Mutations in a minibinder designed against glutaredoxin-2

The target is mitochondrial glutaredoxin-2, a small eukaryotic thiol-disulfide oxidoreductase. The binder is a 90-residue helical miniprotein.

Target sequence: MDSRVNITPEEYKAMGDHEKDGATSGSQEQEFVQDIVKNNRVVVFSKTHCPHCDDSKMLLNNMGVDYKTVELDQLKEGSQVQNVLGTITDAKTVPRIFIDGQCVGGNSDLKNLNKTGALKTLLNN

Starting binder sequence: MNLEDVKEMTKILEKIAKDYPEYQEDVIKIMAQYIKQTDDIDIKLLASEKIIKYADILANNPKLSEFERESAKSDKEQYEELYERYKKLQ

Folding the sequences together gives this model.
């Protein structure tokens, strides 16, 4: 069982405690999003009570894909993180899925990529 | 888990949420856990119906932020789709 697919509140706080960019215009939440999508090949921003998020996770699980999950409803700063997603992507709804640092969309987008074979191509790079 | 126990607990939770509206989101979370923990379609139907109810209340609550209302609206829409799937399995 892969118990390390979720970012914990402690991991989130630890990432934000490092003073890498001091006086930049970015928020802590923006830096968190940028860092996690840069350092993890597949990231799913999610909520624990989200049927479309569950569908996306099931699709990735069935393909044997390793992904990192950020459960926004389990983070104190979850609403701020979700607002950042809305400013850097075309939507702030969950799921919000990133592959190789690029947003591929939500559940319907992931399903469409899978249906056309494009998802397998993206993940095999 | 059986349907009659879930109905009784739901009745208690709804009374709490009526008297203490800050617990409306907790009703949603508890109902979502019921859905994940059972194969009983009648429980899934009951739970999703209640999630839709409270998500709608939250989506229209002017005391919440626009973000919180939009999040609740998304929850409502997703559980409406799920409810229709469960109805077809009945």
């Amino acid at each position: 069982m892969d118990s390390r697919v979720n970012i914990t509140p402690e991991e989130y706080k630890a990432m934000g405690d490092h003073e890498k960019d001091g006086a930049t215009s970015g928020s802590q939440e923006q830096e968190f999003v940028q860092d996690i999508v840069k350092n993890n090949r597949v990231v799913v921003f999610s909520k624990t009570h989200c049927p479309h998020c569950d569908d996306s996770k099931m699709l990735l699980n069935n393909m044997g894909v390793d992904y990192k999950t950020v459960e926004l409803d389990q983070l104190k700063e979850g609403s701020q993180v979700q607002n950042v997603l809305g400013t850097i992507t075309d939507a702030k709804t969950v799921p919000r899925i990133f592959i190789d640092g690029q947003c591929v969309g939500g559940n319907s987008d992931l399903k469409n990529l899978n249906k056309t074979g494009a998802l397998k191509t993206l993940l095999n790079n | 888990m059986n349907l009659e126990d879930v109905k009784e607990m739901t009745k208690i939770l709804e009374k709490i949420a009526k008297d203490y509206p800050e617990y409306q989101e907790d009703v949603i979370k508890i109902m979502a856990q019921y859905i994940k923990q059972t194969d009983d379609i009648d429980i899934k139907l009951l739970a999703s119906e209640k999630i839709i109810k409270y998500a709608d209340i939250l989506a229209n609550n002017p005391k919440l932020s626009e973000f919180e209302r939009e999040s609740a609206k998304s929850d409502k829409e997703q559980y409406e789709e799920l409810y229709e799937r469960y109805k077809k399995l009945q």

The site on the target centres on the loop from Lys47 to Cys50 and the helical stretch from Pro51 to Asp55. It also includes Asp73, Ser79, Gln82, Asn83 and the loop from Lys92 to Val94. The starting binder faces it with helices 2 and 4.

All structures, and all gains or losses in binding, are computed rather than measured. Every mutation is in the binder, and each variant is compared with the parent sequence, meaning the best design up to that point.

1. K29I is predicted to be deleterious. Lys29, in helix 2, only grazes the target's His49 and Asp73, yet the isoleucine variant has no reliable binding pose. A long, positively charged side chain may suit the neighbourhood of the aspartate better than a branched hydrocarbon does.

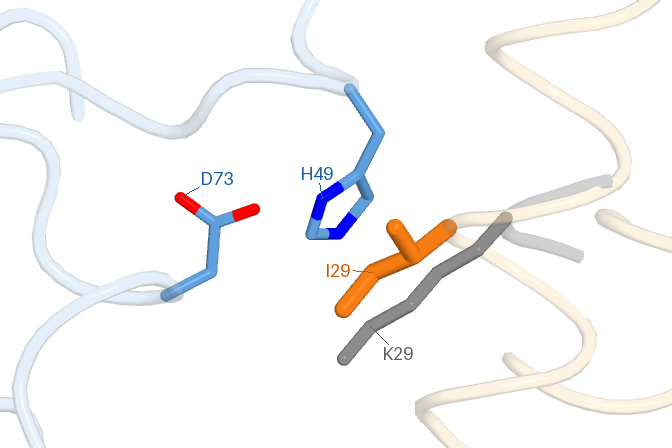
K29I beside target His49 and Asp73, with the old side chain in gray, the new one in orange and target residues in blue. Throughout, dashed lines are the polar contacts of just the one model drawn; the text follows the consensus of the predictions, so the two can differ.

2. K73R is predicted to be neutral. Neither lysine nor arginine at this helix 4 position makes a lasting contact with the target, and the charge is conserved. Binder Glu70 gains packing against target Lys92, to no evident benefit, and the parent is kept.

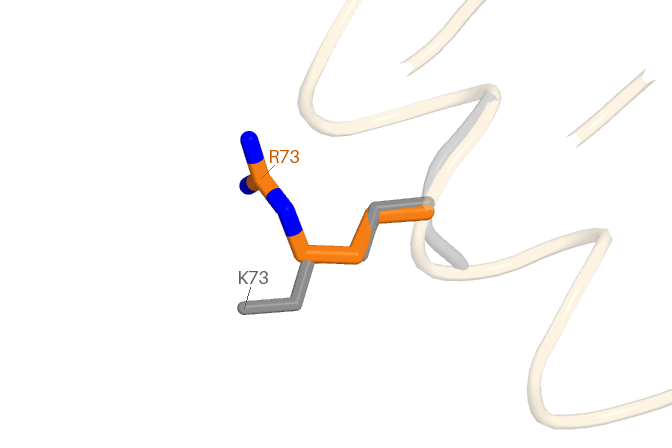
K73R, with no target residue near enough to be drawn.

3. E81I is far inferior by the score. Glu81, in helix 4, hydrogen-bonds to the target's His52. Isoleucine cannot form that bond, which may be why the variant cannot be placed with confidence.

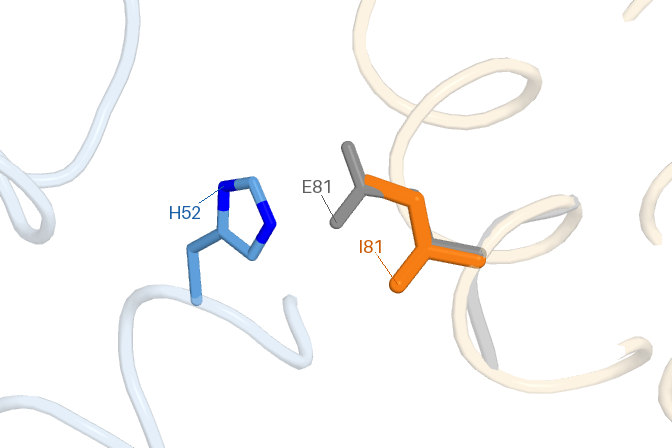
E81I overlaid on the parent's pose, with target His52.

4. For F67D, the predicted effect is deleterious. The Phe67 ring of helix 4 rests against target Ser79 and Gln82, whereas the aspartate variant adopts no dependable pose. Although these partners are polar, they appear to prefer a broad packing surface to a short, charged group.

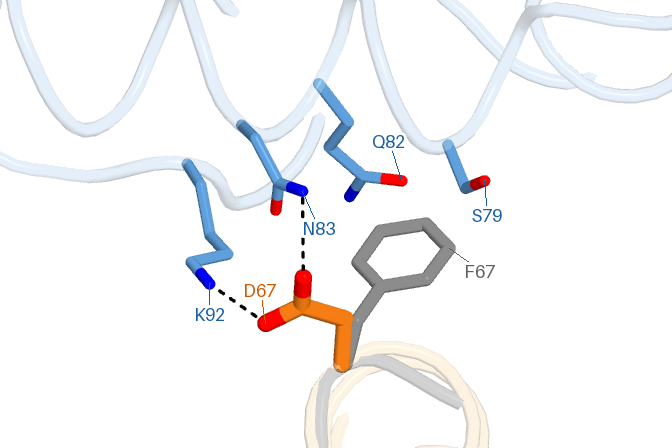
F67D with target Ser79, Gln82, Asn83 and Lys92.

5. I28Y + K36R + Q78F is predicted to be strongly deleterious. In the parent, Ile28 brushes target His49, and Lys36 hydrogen-bonds to the backbone of target Thr48. Gln78 lies against the target's Pro51 and His52 and bonds to the His52 backbone. All the replacements are bulkier and the pose becomes uncertain, but this variant cannot show which is responsible.

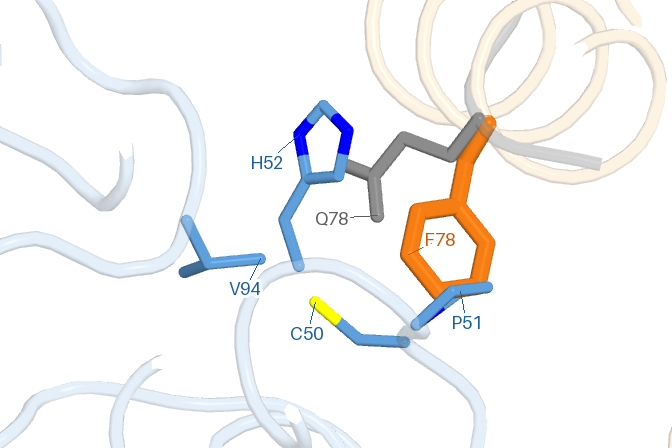
Q78F overlaid on the parent's pose, with target Cys50, Pro51, His52 and Val94.

6. By the score, E81F is far inferior. The aromatic ring cannot reproduce the glutamate's hydrogen bond to target His52, and no credible pose emerges. Since isoleucine fares similarly, loss of polarity is a likelier cause than any particular shape.

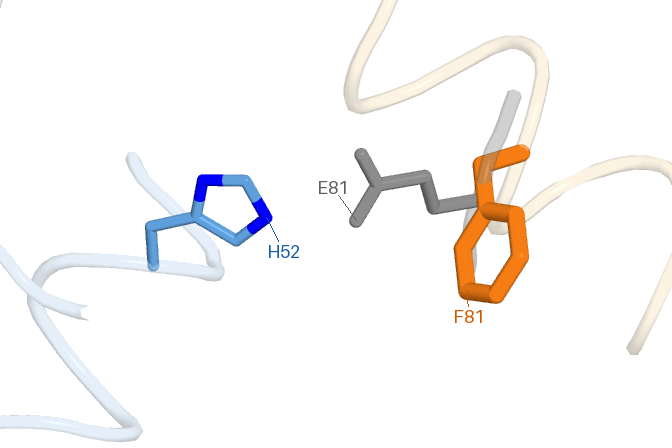
E81F next to target His52.

7. F67M + S71Y + R85K is predicted to be highly deleterious. It alters the helix 4 residues that pack on target Ser79 and Gln82 (Phe67), hydrogen-bond to target Lys47 (Ser71) and form a salt bridge with target Asp55 (Arg85). The complex is no longer well defined. Ring loss, crowding by tyrosine and the shorter reach of lysine are all possible causes.

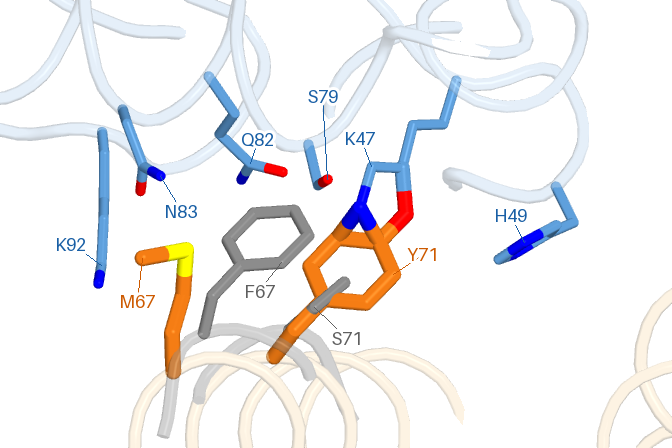
F67M and S71Y with target Lys47, His49, Ser79, Gln82, Asn83 and Lys92.

8. Q78A is far inferior to the parent by the score. Alanine lacks both the length to cover target Pro51 and His52 and the amide that bonds to the His52 backbone. The variant has no reliable pose, suggesting that the glutamine is an anchor.

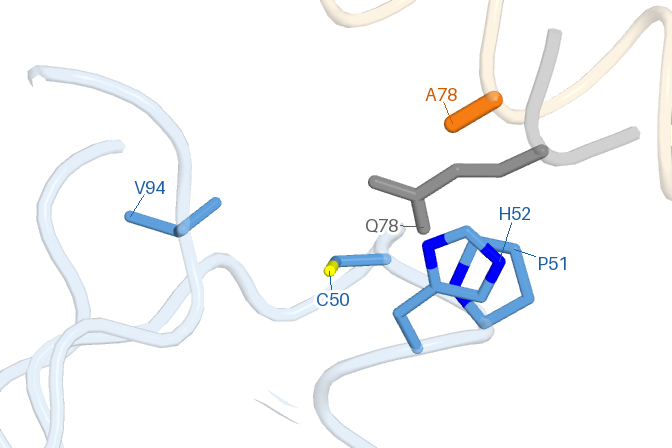
Q78A with target Cys50, Pro51, His52 and Val94.

9. The prediction for D75N is deleterious. Asp75, in helix 4, forms a salt bridge with target Lys47, and with asparagine the binder's placement is uncertain. The two side chains are nearly the same shape, so the carboxylate probably matters in this parent.

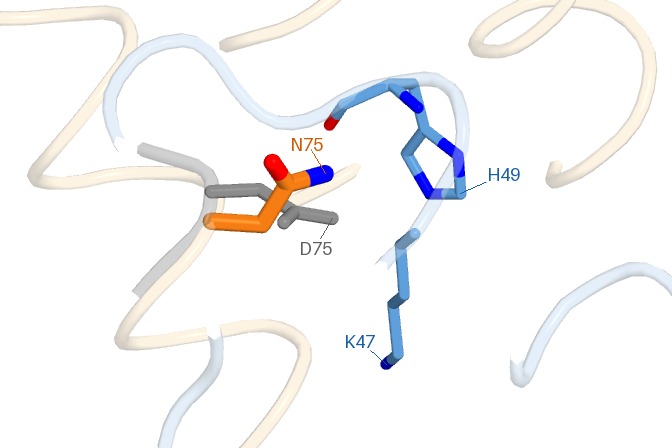
D75N with target Lys47 and His49.

10. K36Y + E70W + Y79M is predicted to be strongly deleterious. The parent's Lys36 bonds to the backbone of target Thr48, its Glu70 pairs with target Lys92, and its Tyr79 packs against target His49 and Pro51. Two charges give way to large rings and a ring to a flexible chain. No trustworthy pose remains, and the individual effects cannot be separated.

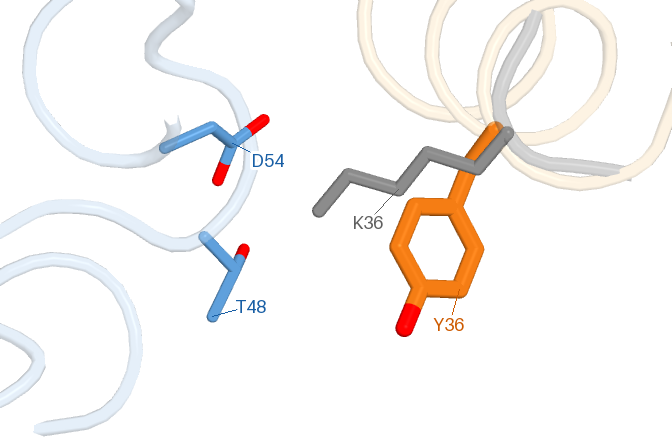
K36Y overlaid on the parent's pose, with target Thr48 and Asp54.

11. S74D is superior by the score. Ser74, in helix 4, hardly reaches target Thr93, whereas the larger aspartate packs against it. Binder Tyr79 also gains a hydrogen bond to the backbone of target His49, so the benefit may reflect a closer fit of the helix. This variant becomes the parent sequence.

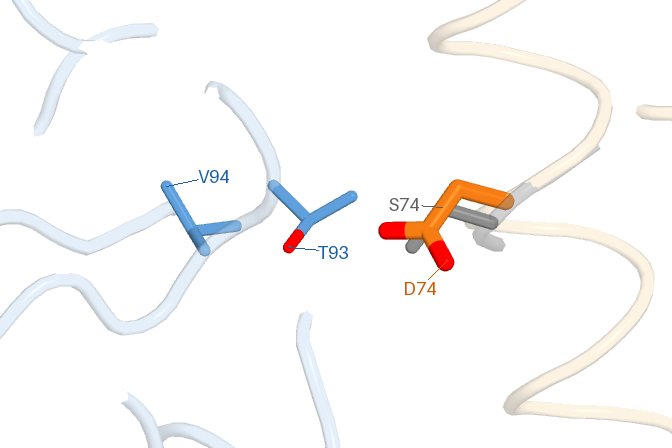
S74D with target Thr93 and Val94.

12. K36R, now on its own, is predicted to be strongly deleterious. Arginine keeps the positive charge of the lysine that bonds to the backbone of target Thr48, yet the variant finds no convincing pose. The site may require lysine's compact ammonium tip, which neither arginine nor the tyrosine of variant 10 provides.

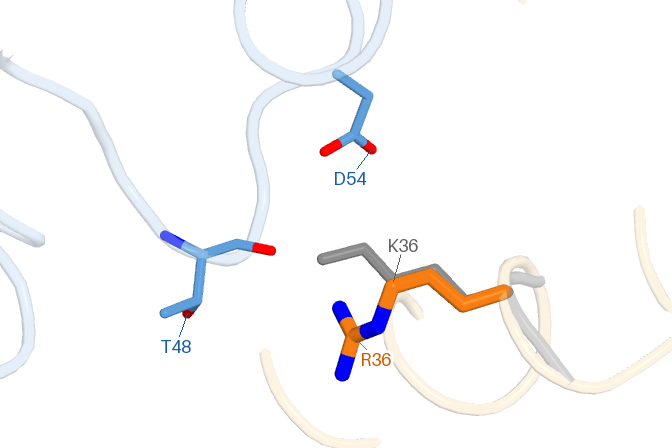
K36R overlaid on the parent's pose, with target Thr48 and Asp54.

13. By the score, A47G is far superior. Binder position 47, in helix 3, has no persistent target contact as either alanine or glycine. Elsewhere, binder Asp75 loses its salt bridge with target Lys47, binder Tyr79 stops packing on target His49, and binder Glu81 approaches the like-charged target Asp55. These changes do not explain the gain, although removing a methyl group might let the helices settle differently. The mutation is carried into the parent sequence.

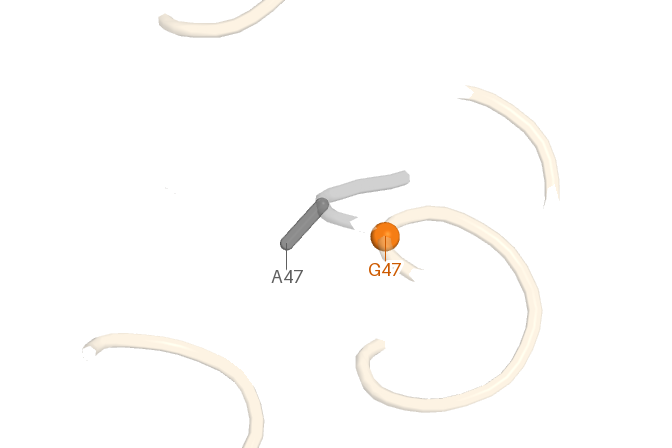
A47G, with no target residue close enough to be shown.

14. S71D is predicted to be neutral. Ser71 makes only glancing contact with target Lys47 in this parent, while aspartate forms a salt bridge with it and a hydrogen bond to target Gln82. The cost of stripping water from a carboxylate may offset these interactions. The parent is unchanged.

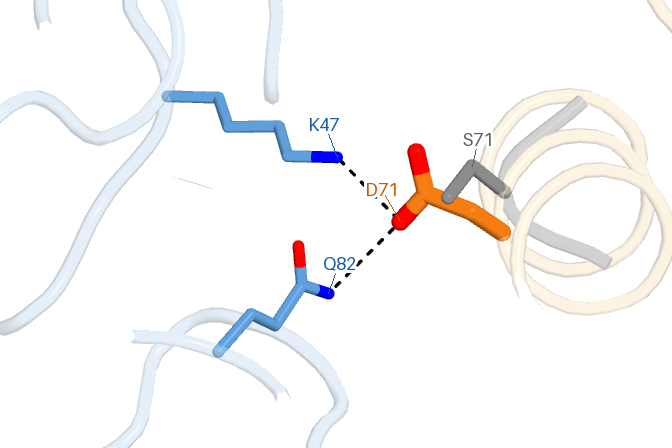
S71D with target Lys47 and Gln82.

15. Q78F alone is far inferior by the score. Gln78 now hydrogen-bonds to the backbones of both His52 and Val94 of the target, while packing on Pro51 and His52. Phenylalanine offers bulk without hydrogen bonding, and the pose is unresolved. Together with Q78A, this points to a need for the amide.

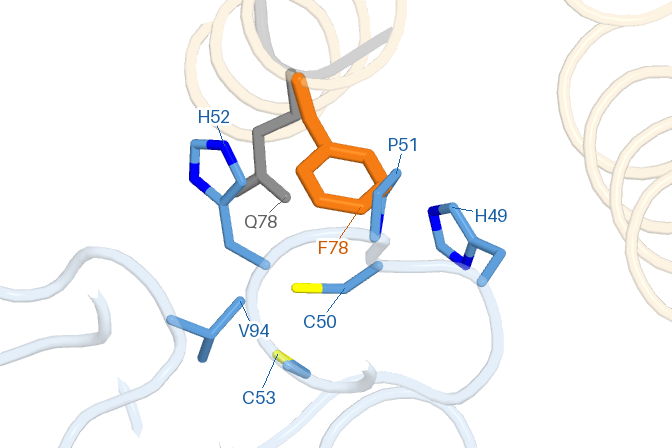
Q78F overlaid on the parent's pose, with target residues His49 to Cys53 and Val94.

16. For E68D, the predicted effect is neutral. The mutation shortens an acidic side chain in helix 4 that has no stable target contact before or after. It is not adopted.

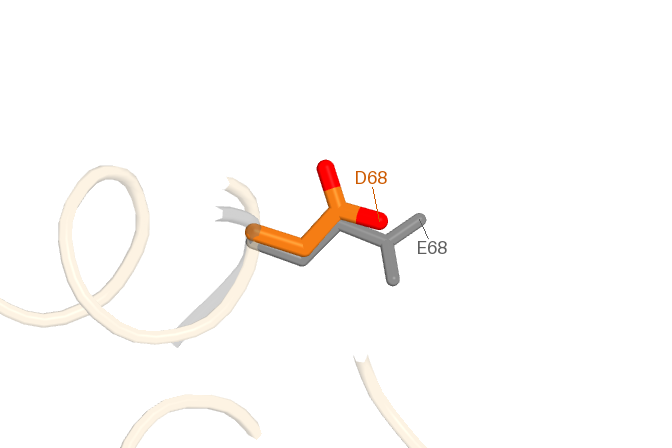
E68D, with no target residue within drawing range.

17. L58M + E68D + S71D is superior by the score. Position 58, in helix 3, and position 68 remain out of steady contact with the target, while Asp71 again engages target Lys47 and Gln82. E68D and S71D are each predicted to be neutral alone, and L58M is not tested singly, so the gain may come from methionine or from the combination. All three are retained.

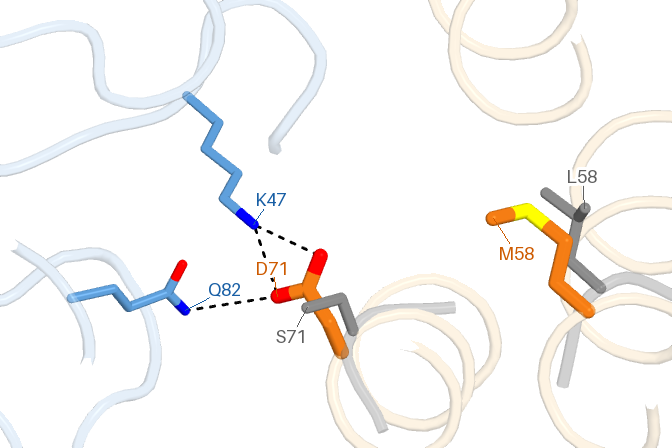
S71D and L58M with target Lys47 and Gln82.

The best design is variant 17, which carries A47G + L58M + E68D + S71D + S74D. It is far superior to the starting binder by the score, and its interface is predicted with confidence.

Final binder sequence: MNLEDVKEMTKILEKIAKDYPEYQEDVIKIMAQYIKQTDDIDIKLLGSEKIIKYADIMANNPKLSEFDREDAKDDKEQYEELYERYKKLQ

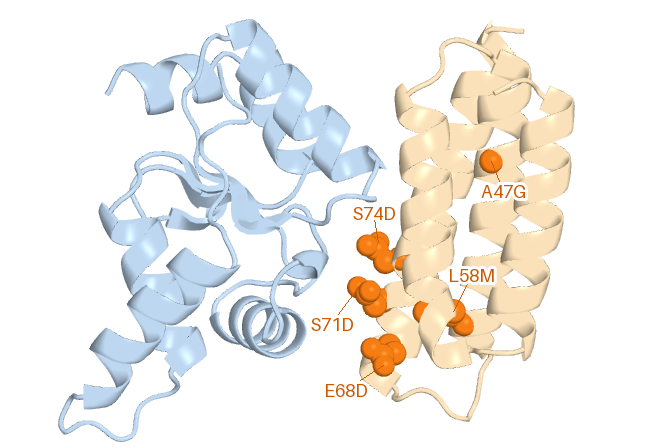
The final complex, with the target in pale blue, the binder in pale orange and side chains that differ from the start as orange spheres.

Against this target, the predictions favor a binder that reaches the exposed backbone around Thr48 to His52 with well-fitted polar side chains. At the centre, binder Gln78 bonds to the backbones of target His52 and Val94, and binder Lys36 bonds to the Thr48 backbone and pairs with target Asp54. Binder Tyr79 bonds to the His49 backbone and, with Leu82, covers target Pro51. Binder Glu25, Ile28, Lys29 and Ala32 pack around target His49, to which binder Asp75 hydrogen-bonds.

Around this core, the modelled interface has complementary charges: binder Lys29 with target Asp73, Arg85 with Asp55, Glu70 with Lys92, and Asp71 with Lys47. The predictions also favor phenylalanine at binder position 67, against the target's Ser79, Gln82, Asn83 and Lys92, and aspartate at 74, against Thr93. Glycine at binder position 47 brings a large predicted gain without directly engaging the target.

The predictions argue against nonpolar replacements at binder positions 29, 78 and 81, although Glu81 is not among the final contacts. They also disfavor aspartate at 67, and even the conservative exchanges K36R and D75N.